A leucine sits among glutamates on one helix of the target, offering a small greasy patch in acidic surroundings. The target is a HicB family antitoxin of a type II toxin-antitoxin system from Candidatus Roizmanbacteria, possibly a single domain of it, and the binder is a 121-residue nanobody. All structures and binding outcomes here come from computation, and none has been measured.

Target sequence: MNKGKMLSYTVMYQKAQEGGFTAFVPALSGCHTQGETFEETESNVREAIELYIESITADNKEIPNESTVLQSTIQIQYPLAI

Starting nanobody: QVQLVESGGGLVQAGGSLRLSCAASGFTISSYAMRWYRQAPGKEREWVAAIRARGGITYYADSVKGRFTISRDNAKNTVYLQMNSLKPEDTAVYYCNVRTTYYDDDYINYWGQGTQVTVSA

Here is the predicted structure of the unmutated complex.
Amino acid sequence: MNKGKMLSYTVMYQKAQEGGFTAFVPALSGCHTQGETFEETESNVREAIELYIESITADNKEIPNESTVLQSTIQIQYPLAI
Amino acid sequence: QVQLVESGGGLVQAGGSLRLSCAASGFTISSYAMRWYRQAPGKEREWVAAIRARGGITYYADSVKGRFTISRDNAKNTVYLQMNSLKPEDTAVYYCNVRTTYYDDDYINYWGQGTQVTVSA
């Protein structure tokens, strides 16, 4: 019996210009989705991640991890000095 | 009682086409990702294709990409697998699958009985 392992991925959410939300997964190239509410978008991205991983696993490809994903917040003063 | 019933299998010559159907009952497919698997004799069951619950986005194993198309008809509660340009290597029993959420991130897998596809040279 194969025990599943827990995989963790950072998801970036953004409020869409037309309303609703978009989401993408930095560690999974091309893995993105959208939804009308944040909760819907969370549910949609979970499904998208699962199917992305299933397709990679079916092709015997290595599952990406987040070891190369880094985040920071940078502050700048505005207006910019000349 | 979740039930999946596959149909549309048969014998076909290489290069031919078949369309498989998976009729679902006991749940509405519109809320779930749906999947096709296949199993050739003496081999492990192999993932073939999936379709998301929302948005109609599809995924394929490299071995079938460009030849197979998964689709759904939520009004008929049915999932399809259009198989074109069939090869002898596609010979297998094809299964429809759904995974549902249970307590604490556990999933329950439901499988159909399968439908035989045989591709002759």

Residues are numbered sequentially along each chain, without an antibody numbering scheme. The leucine is the target's L51, and its acidic neighbours are E47, E50 and E54. Each round makes one swap in the parent sequence, meaning the best design so far, and is compared with that parent.

In CDR1, the binder's A33 rests against the target's E47 and L51. What does A33G do to the prediction?

Predicted affinity decreases, and the model finds no reliable placement for the variant. Glycine removes the methyl group that meets the helix and makes the backbone more flexible, and either could loosen the fit.

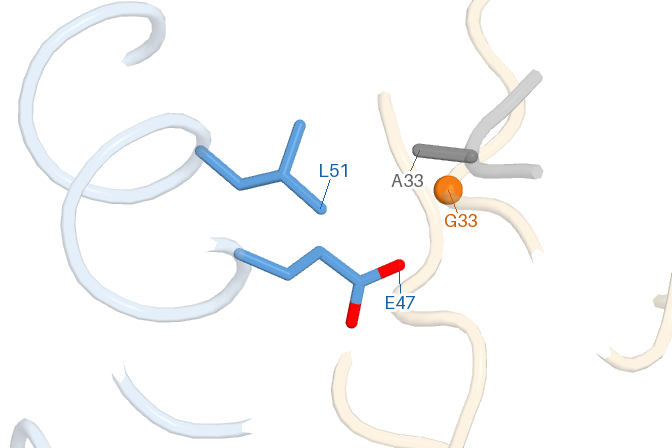
A33G beside the target's E47 and L51, with the old side chain in gray, the new one in orange and target residues in blue. The close-ups each come from a single predicted structure, whose polar contacts are dashed; the description keeps to bonds found in a majority of the models.

How does A33H fare, putting a histidine ring where that methyl meets the target's E47 and L51?

It comes out behind in the prediction, with no dependable binding geometry. Histidine can hydrogen-bond to a glutamate, but the space against the helix is probably too shallow for a ring.

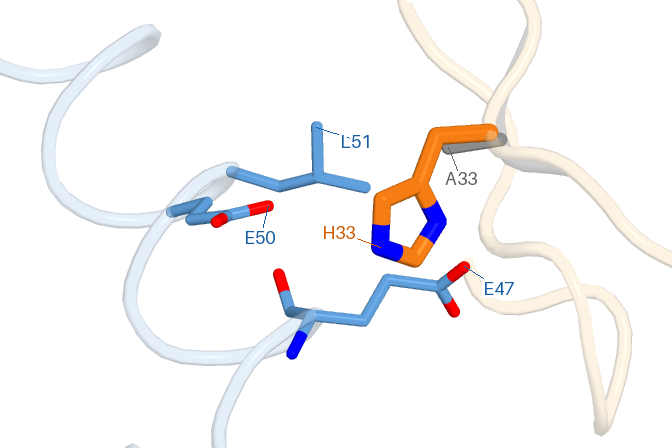
A33H laid onto the earlier design's pose, with the target's E47, E50 and L51.

The binder's A53, in CDR2, hydrogen-bonds to the target's E47 through its backbone. What follows from A53E?

The swap is expected to reduce affinity, and the arrangement of the complex becomes uncertain. A likely cause is a longer, negatively charged side chain arriving beside a glutamate that would repel it.

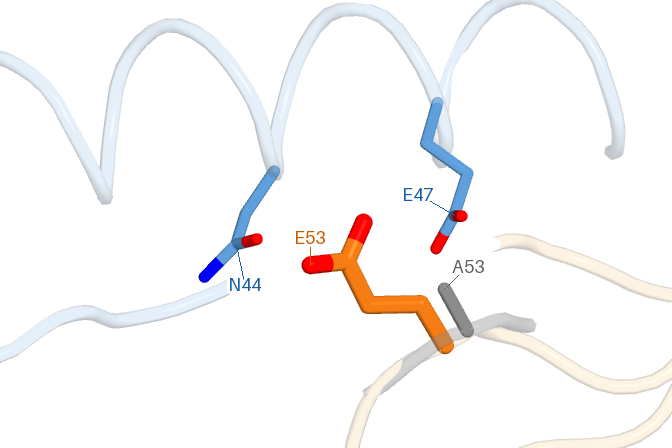
A53E with the target's N44 and E47.

What if the same alanine, with its backbone bond to the target's E47, becomes a tyrosine in A53Y?

This variant is predicted to bind worse and has no convincing docked position. Tyrosine is uncharged, so the inference here is crowding, with the ring keeping the loop's backbone from approaching E47.

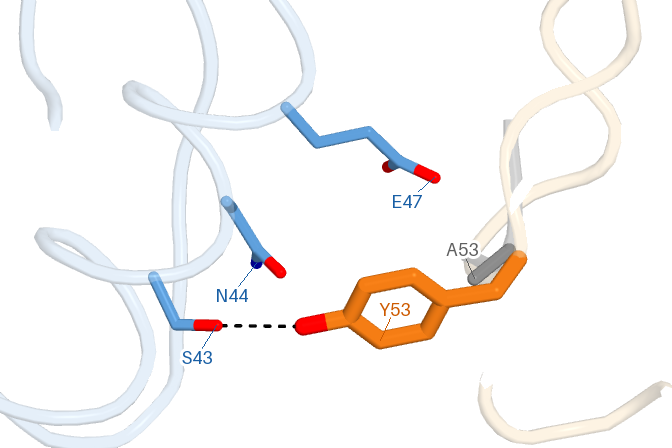
A53Y with the target's S43, N44 and E47.

Another CDR2 alanine, the binder's A50, lies against the target's L51. How does the design respond to A50N?

Predicted affinity is lower, and the model cannot place the binder with confidence. Asparagine is larger and polar, and pressing its amide against a leucine would plausibly cost it water without supplying a hydrogen-bond partner.

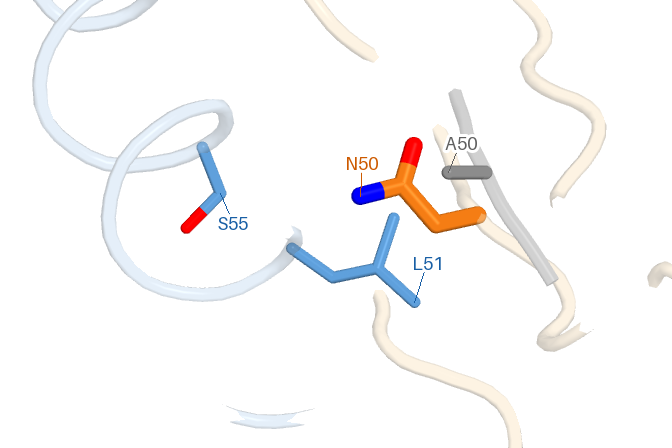
A50N with the target's L51 and S55.

The binder's I51, also in CDR2, only grazes the target's L51. What is the effect of I51L?

Predicted affinity is about the same. The new leucine makes equally faint contact, which suggests that this side chain points mostly away from the target. The parent keeps its isoleucine.

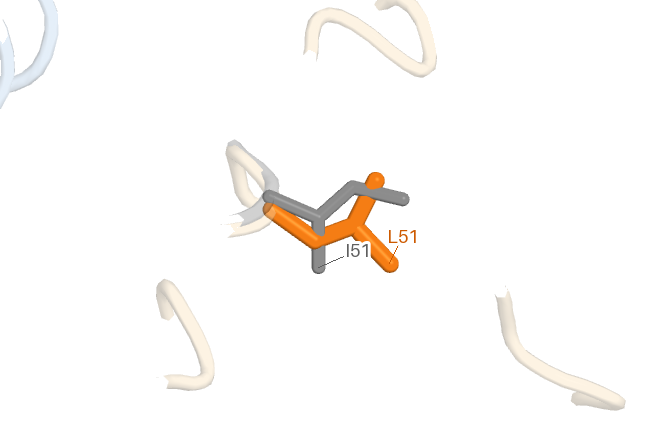
I51L, with no target residue near enough to be drawn.

In CDR3, the binder's R99 forms a salt bridge with the target's E54. Where does R99S leave the design?

It comes out behind in the prediction, without a trustworthy model of the complex. Serine has neither the reach nor the charge to replace the bridge. The binder's R35 also pairs with E54 in the parent, but apparently cannot make up for the loss.

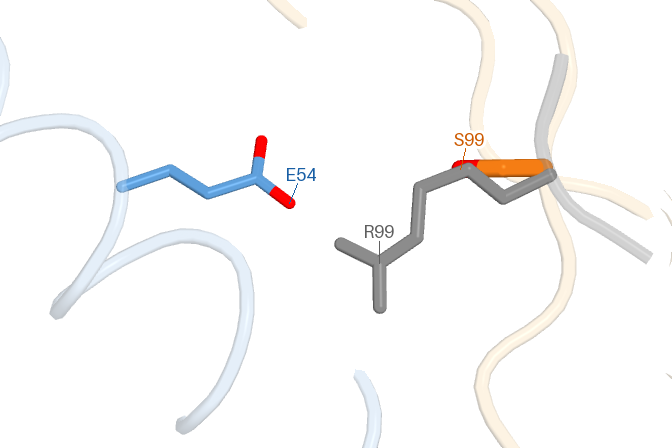
R99S laid onto the earlier design's pose, with the target's E54.

Back at the binder's A33, which touches the target's E47 and L51, what does A33I bring?

Predicted affinity decreases, and no clear binding mode emerges. Isoleucine is chemically a natural partner for leucine, so the problem is probably its branched bulk. Together with glycine and histidine, it points to a space that fits about one methyl group.

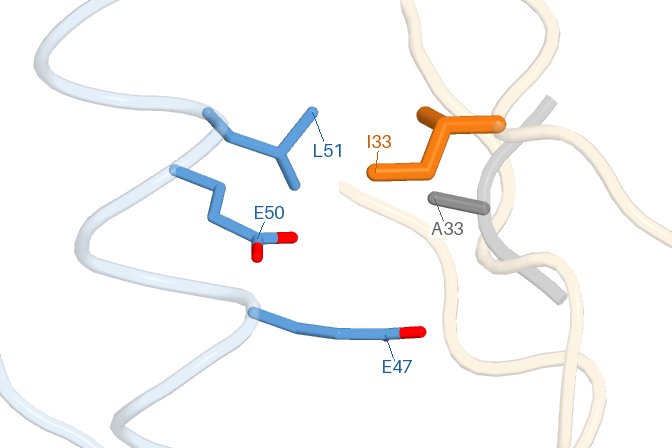
A33I with the target's E47, E50 and L51.

I51Q puts a polar side chain in place of the binder isoleucine that brushes the target's L51. How does it compare?

The prediction hardly moves, and glutamine stays at the same fringe of contact. With a greasy and a polar replacement both tolerated, this position seems to contribute little to recognition. The parent sequence is unchanged.

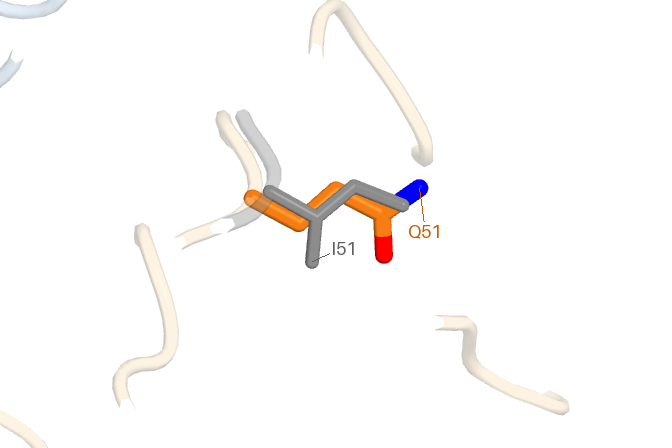
I51Q, with no target residue within drawing range.

A53S adds a hydroxyl to the binder alanine whose backbone bonds to the target's E47. What happens?

Predicted affinity increases, and this variant becomes the parent sequence. The backbone bond survives, and the serine side chain adds its own hydrogen bond to E47. Serine is probably small enough to fit where glutamate and tyrosine do not, and its hydroxyl is a good donor for a carboxylate.

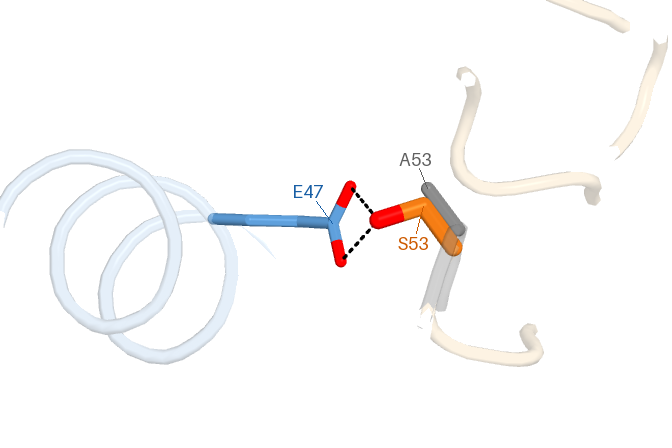
A53S with the target's E47.

In this parent, the binder's A33 still lies against the target's E47 and L51, and its backbone also hydrogen-bonds to E47. What comes of A33E?

Predicted affinity is far lower, and the model settles on no credible complex. Glutamate likely compounds the size problem seen at this position by pushing negative charge toward an acidic helix.

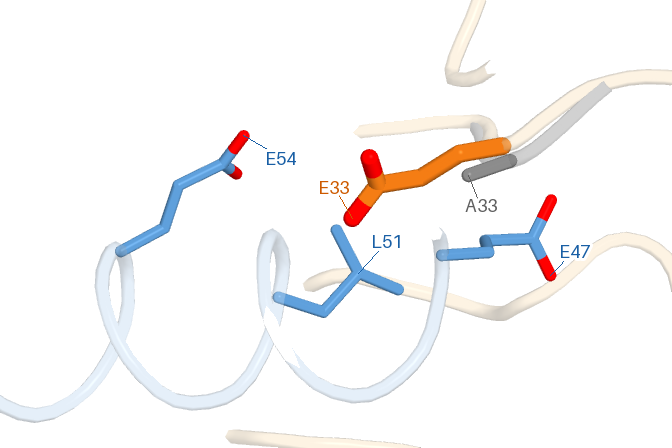
A33E laid onto the earlier design's pose, with the target's E47, L51 and E54.

The binder's G55, in CDR2, has no consistent contact with the target. What does G55D change?

The swap is expected to enhance affinity and is carried forward. The aspartate only just reaches the target's T33, on a strand, while the binder's R52 loses its salt bridge to the target's E47 and its hydrogen bond to the backbone of N44. These contacts do not explain the gain, though an effect on the shape of the loop is possible.

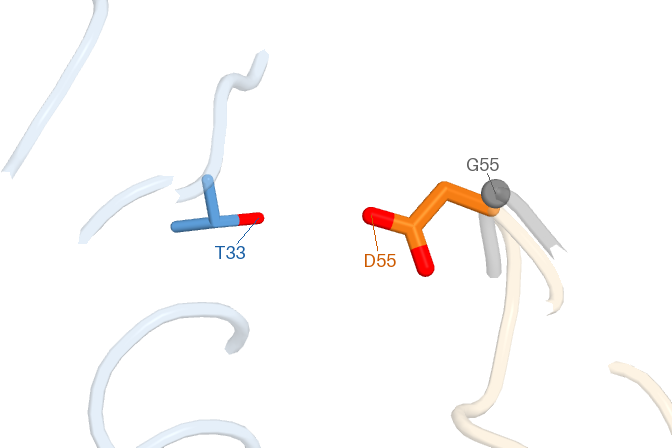
G55D with the target's T33.

The binder's Y107, in CDR3, hydrogen-bonds to the target's E50. How does Y107R perform?

Predicted affinity stays roughly level, so the parent keeps tyrosine. Arginine replaces the hydrogen bond with a salt bridge to E50. Charge pairs exposed to water often add little over a neutral hydrogen bond, which may be the case here.

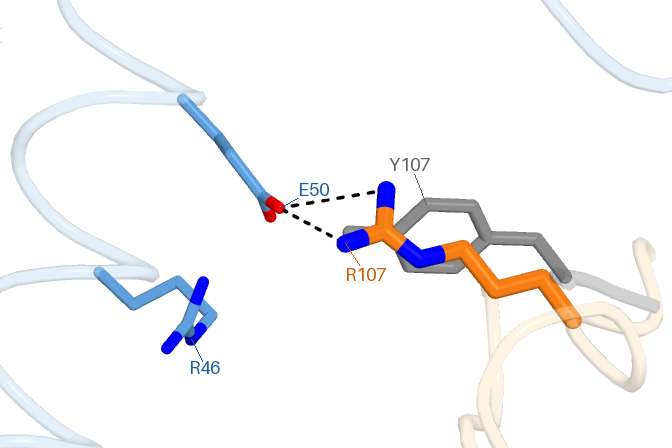
Y107R with the target's R46 and E50.

What is the result of D55V, which replaces the binder aspartate lightly touching the target's T33?

The variant is predicted to bind worse. Valine makes no lasting target contact. The binder's R52 gives up a hydrogen bond to the backbone of the target's H32, but regains its bond to the N44 backbone and its salt bridge and packing with E47.

Both here and with glycine at binder position 55, that salt bridge belongs to the less favored design, so it is a poor guide to the outcome. Aspartate may simply suit this turn, and the polar T33 nearby, better than either alternative.

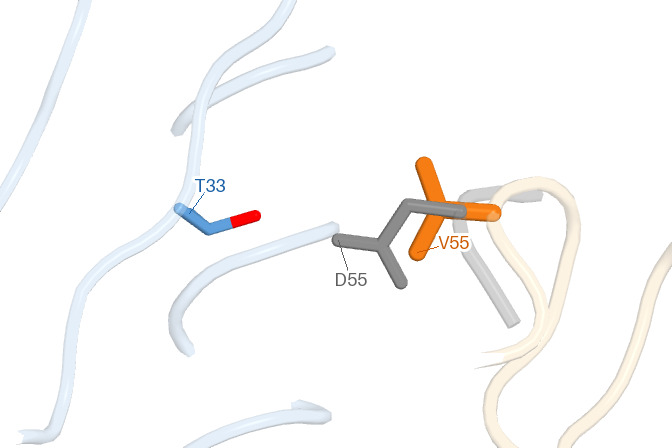
D55V with the target's T33.

A33Y places a tyrosine where the binder's alanine meets the target's E47 and L51 and bonds to E47 through its backbone. What is predicted?

Affinity is expected to fall sharply, and the binder's position on the target is left unresolved. A large aromatic ring probably holds the two surfaces apart, in keeping with the other enlargements of this alanine.

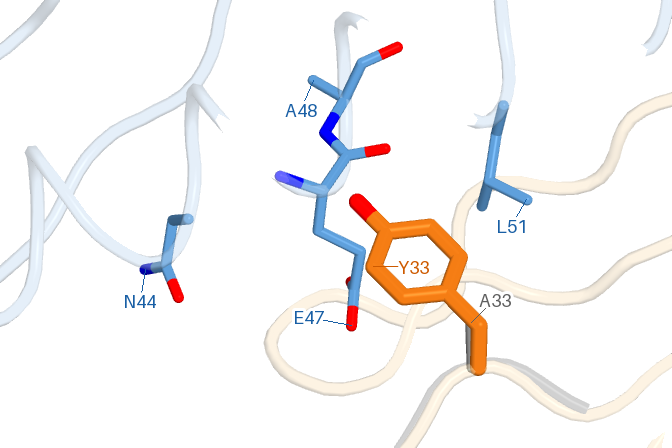
A33Y laid onto the earlier design's pose, with the target's N44, E47, A48 and L51.

The binder's R52, in CDR2, now hydrogen-bonds to the backbone of the target's H32 and leans on A48 and L51. How does R52H turn out?

It comes out ahead in the prediction and becomes the parent sequence. Histidine keeps the contact with the target's A48 and L51, nestles against N44 and E47, and hydrogen-bonds to E47 and the N44 backbone.

Its neighbours shift as well. The binder's R54 gains a salt bridge to the target's E40 and contact with N44, and the binder's D55 gains a hydrogen bond to the target's T33, although the binder's Y59 loses contact with the target's S55. The compact ring probably fits the helix better than a long arginine and lets the rest of CDR2 settle against the target.

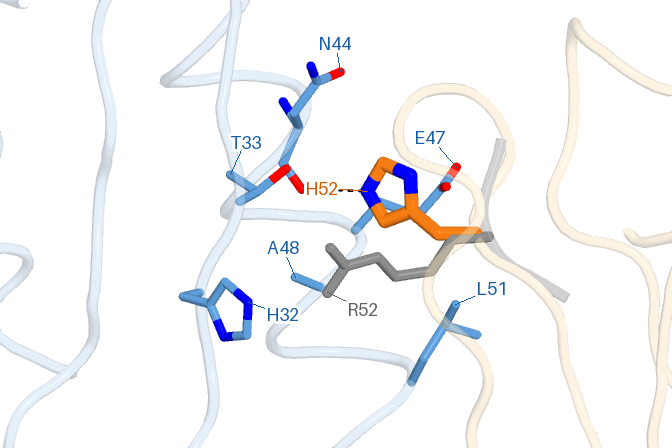
R52H with the target's H32, T33, N44, E47, A48 and L51.

The binder's S53 hydrogen-bonds to the target's E47 through both backbone and side chain. What does S53P do?

Predicted affinity decreases greatly. Proline still touches E47, but serine's hydrogen bonds are gone, as is the one from the binder's H52 to E47. Proline has no backbone NH or hydroxyl to donate, so the likely cost is a carboxylate that is covered yet deprived of partners.

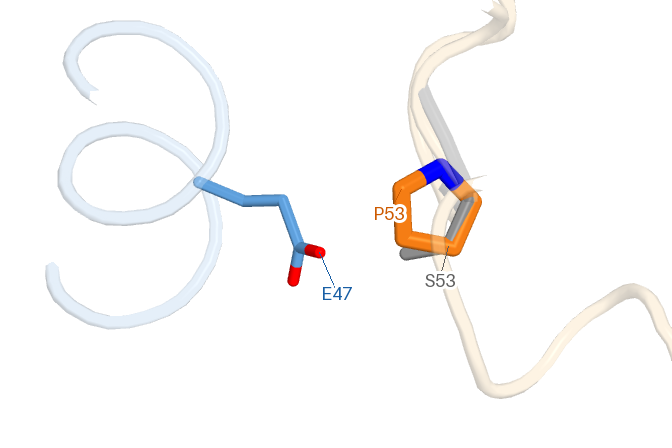
S53P with the target's E47.

In CDR1, the binder's I29 makes no regular contact with the target. How does I29V compare with the parent?

Predicted affinity is essentially unchanged, and the swap is not kept. Valine also stays clear of the target, and trimming one carbon presumably leaves the loop much as it was.

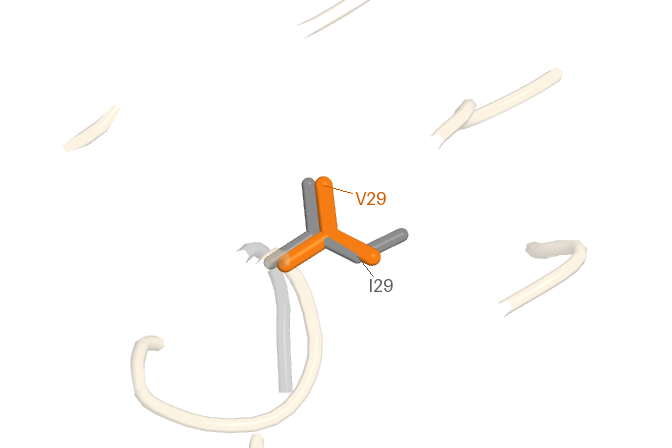
I29V, with no target residue close enough to appear.

The binder's N109, in CDR3, likewise has no persistent target contact. What is the outcome of N109D?

The two designs come out about even in the prediction, and asparagine stays. The aspartate does not engage the target either, so its charge is probably too far from the acidic helix to matter.

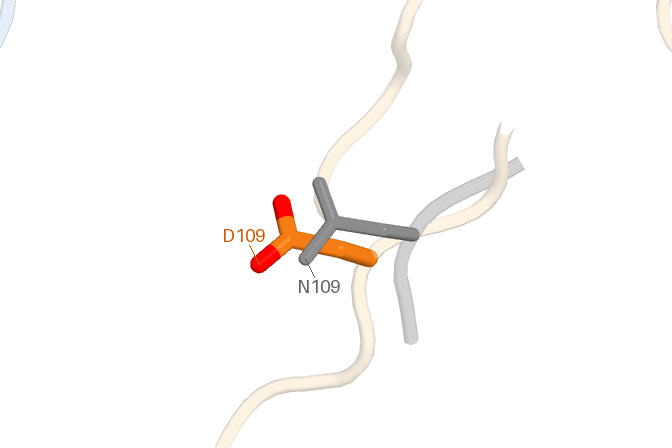
N109D, with no target residue near enough to show.

The best design overall carries A53S, G55D and R52H, all in CDR2. It is predicted to bind far better than the starting nanobody, though the modelled interface is only moderately certain.

Final nanobody: QVQLVESGGGLVQAGGSLRLSCAASGFTISSYAMRWYRQAPGKEREWVAAIHSRDGITYYADSVKGRFTISRDNAKNTVYLQMNSLKPEDTAVYYCNVRTTYYDDDYINYWGQGTQVTVSA

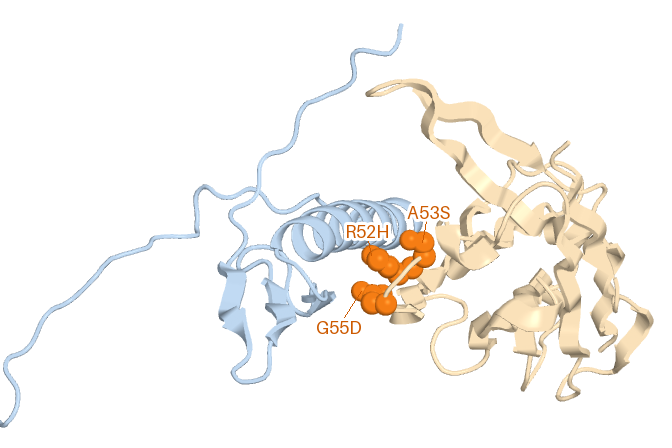
The whole final complex, with the target in pale blue, the binder in pale orange and the side chains that differ from the start as orange spheres.

For this target, the predictions favor a close fit around L51, made with small binder side chains. Alanine at binder position 33 outranks both glycine and every larger residue tried, and alanine at 50 outranks asparagine. Beside them, the target's E47 is best served by compact hydrogen-bond donors, histidine at binder position 52 and serine at 53. Aspartate is favored at binder position 55, where it ends up bonding to the target's T33.

The predictions also favor keeping the binder's R99, which pairs with the target's E54, while the target's E50 accepts either tyrosine or arginine at binder position 107. Other contacts support the modelled interface but are untested by swaps. The binder's R35 and W47 meet the target's E54, its R54 pairs with E40, its I57 rests on H32, its Y59 covers L51 and Y52, and its D62 pairs with K61 despite lying near the like-charged D59.

The changes to avoid, as predicted, are added bulk or negative charge at binder positions 33 and 53, proline at 53, a polar amide at 50, valine at 55 and loss of the positive charge at 99. The swaps tried at binder positions 29, 51 and 109, which have little or no contact with the target, make little predicted difference.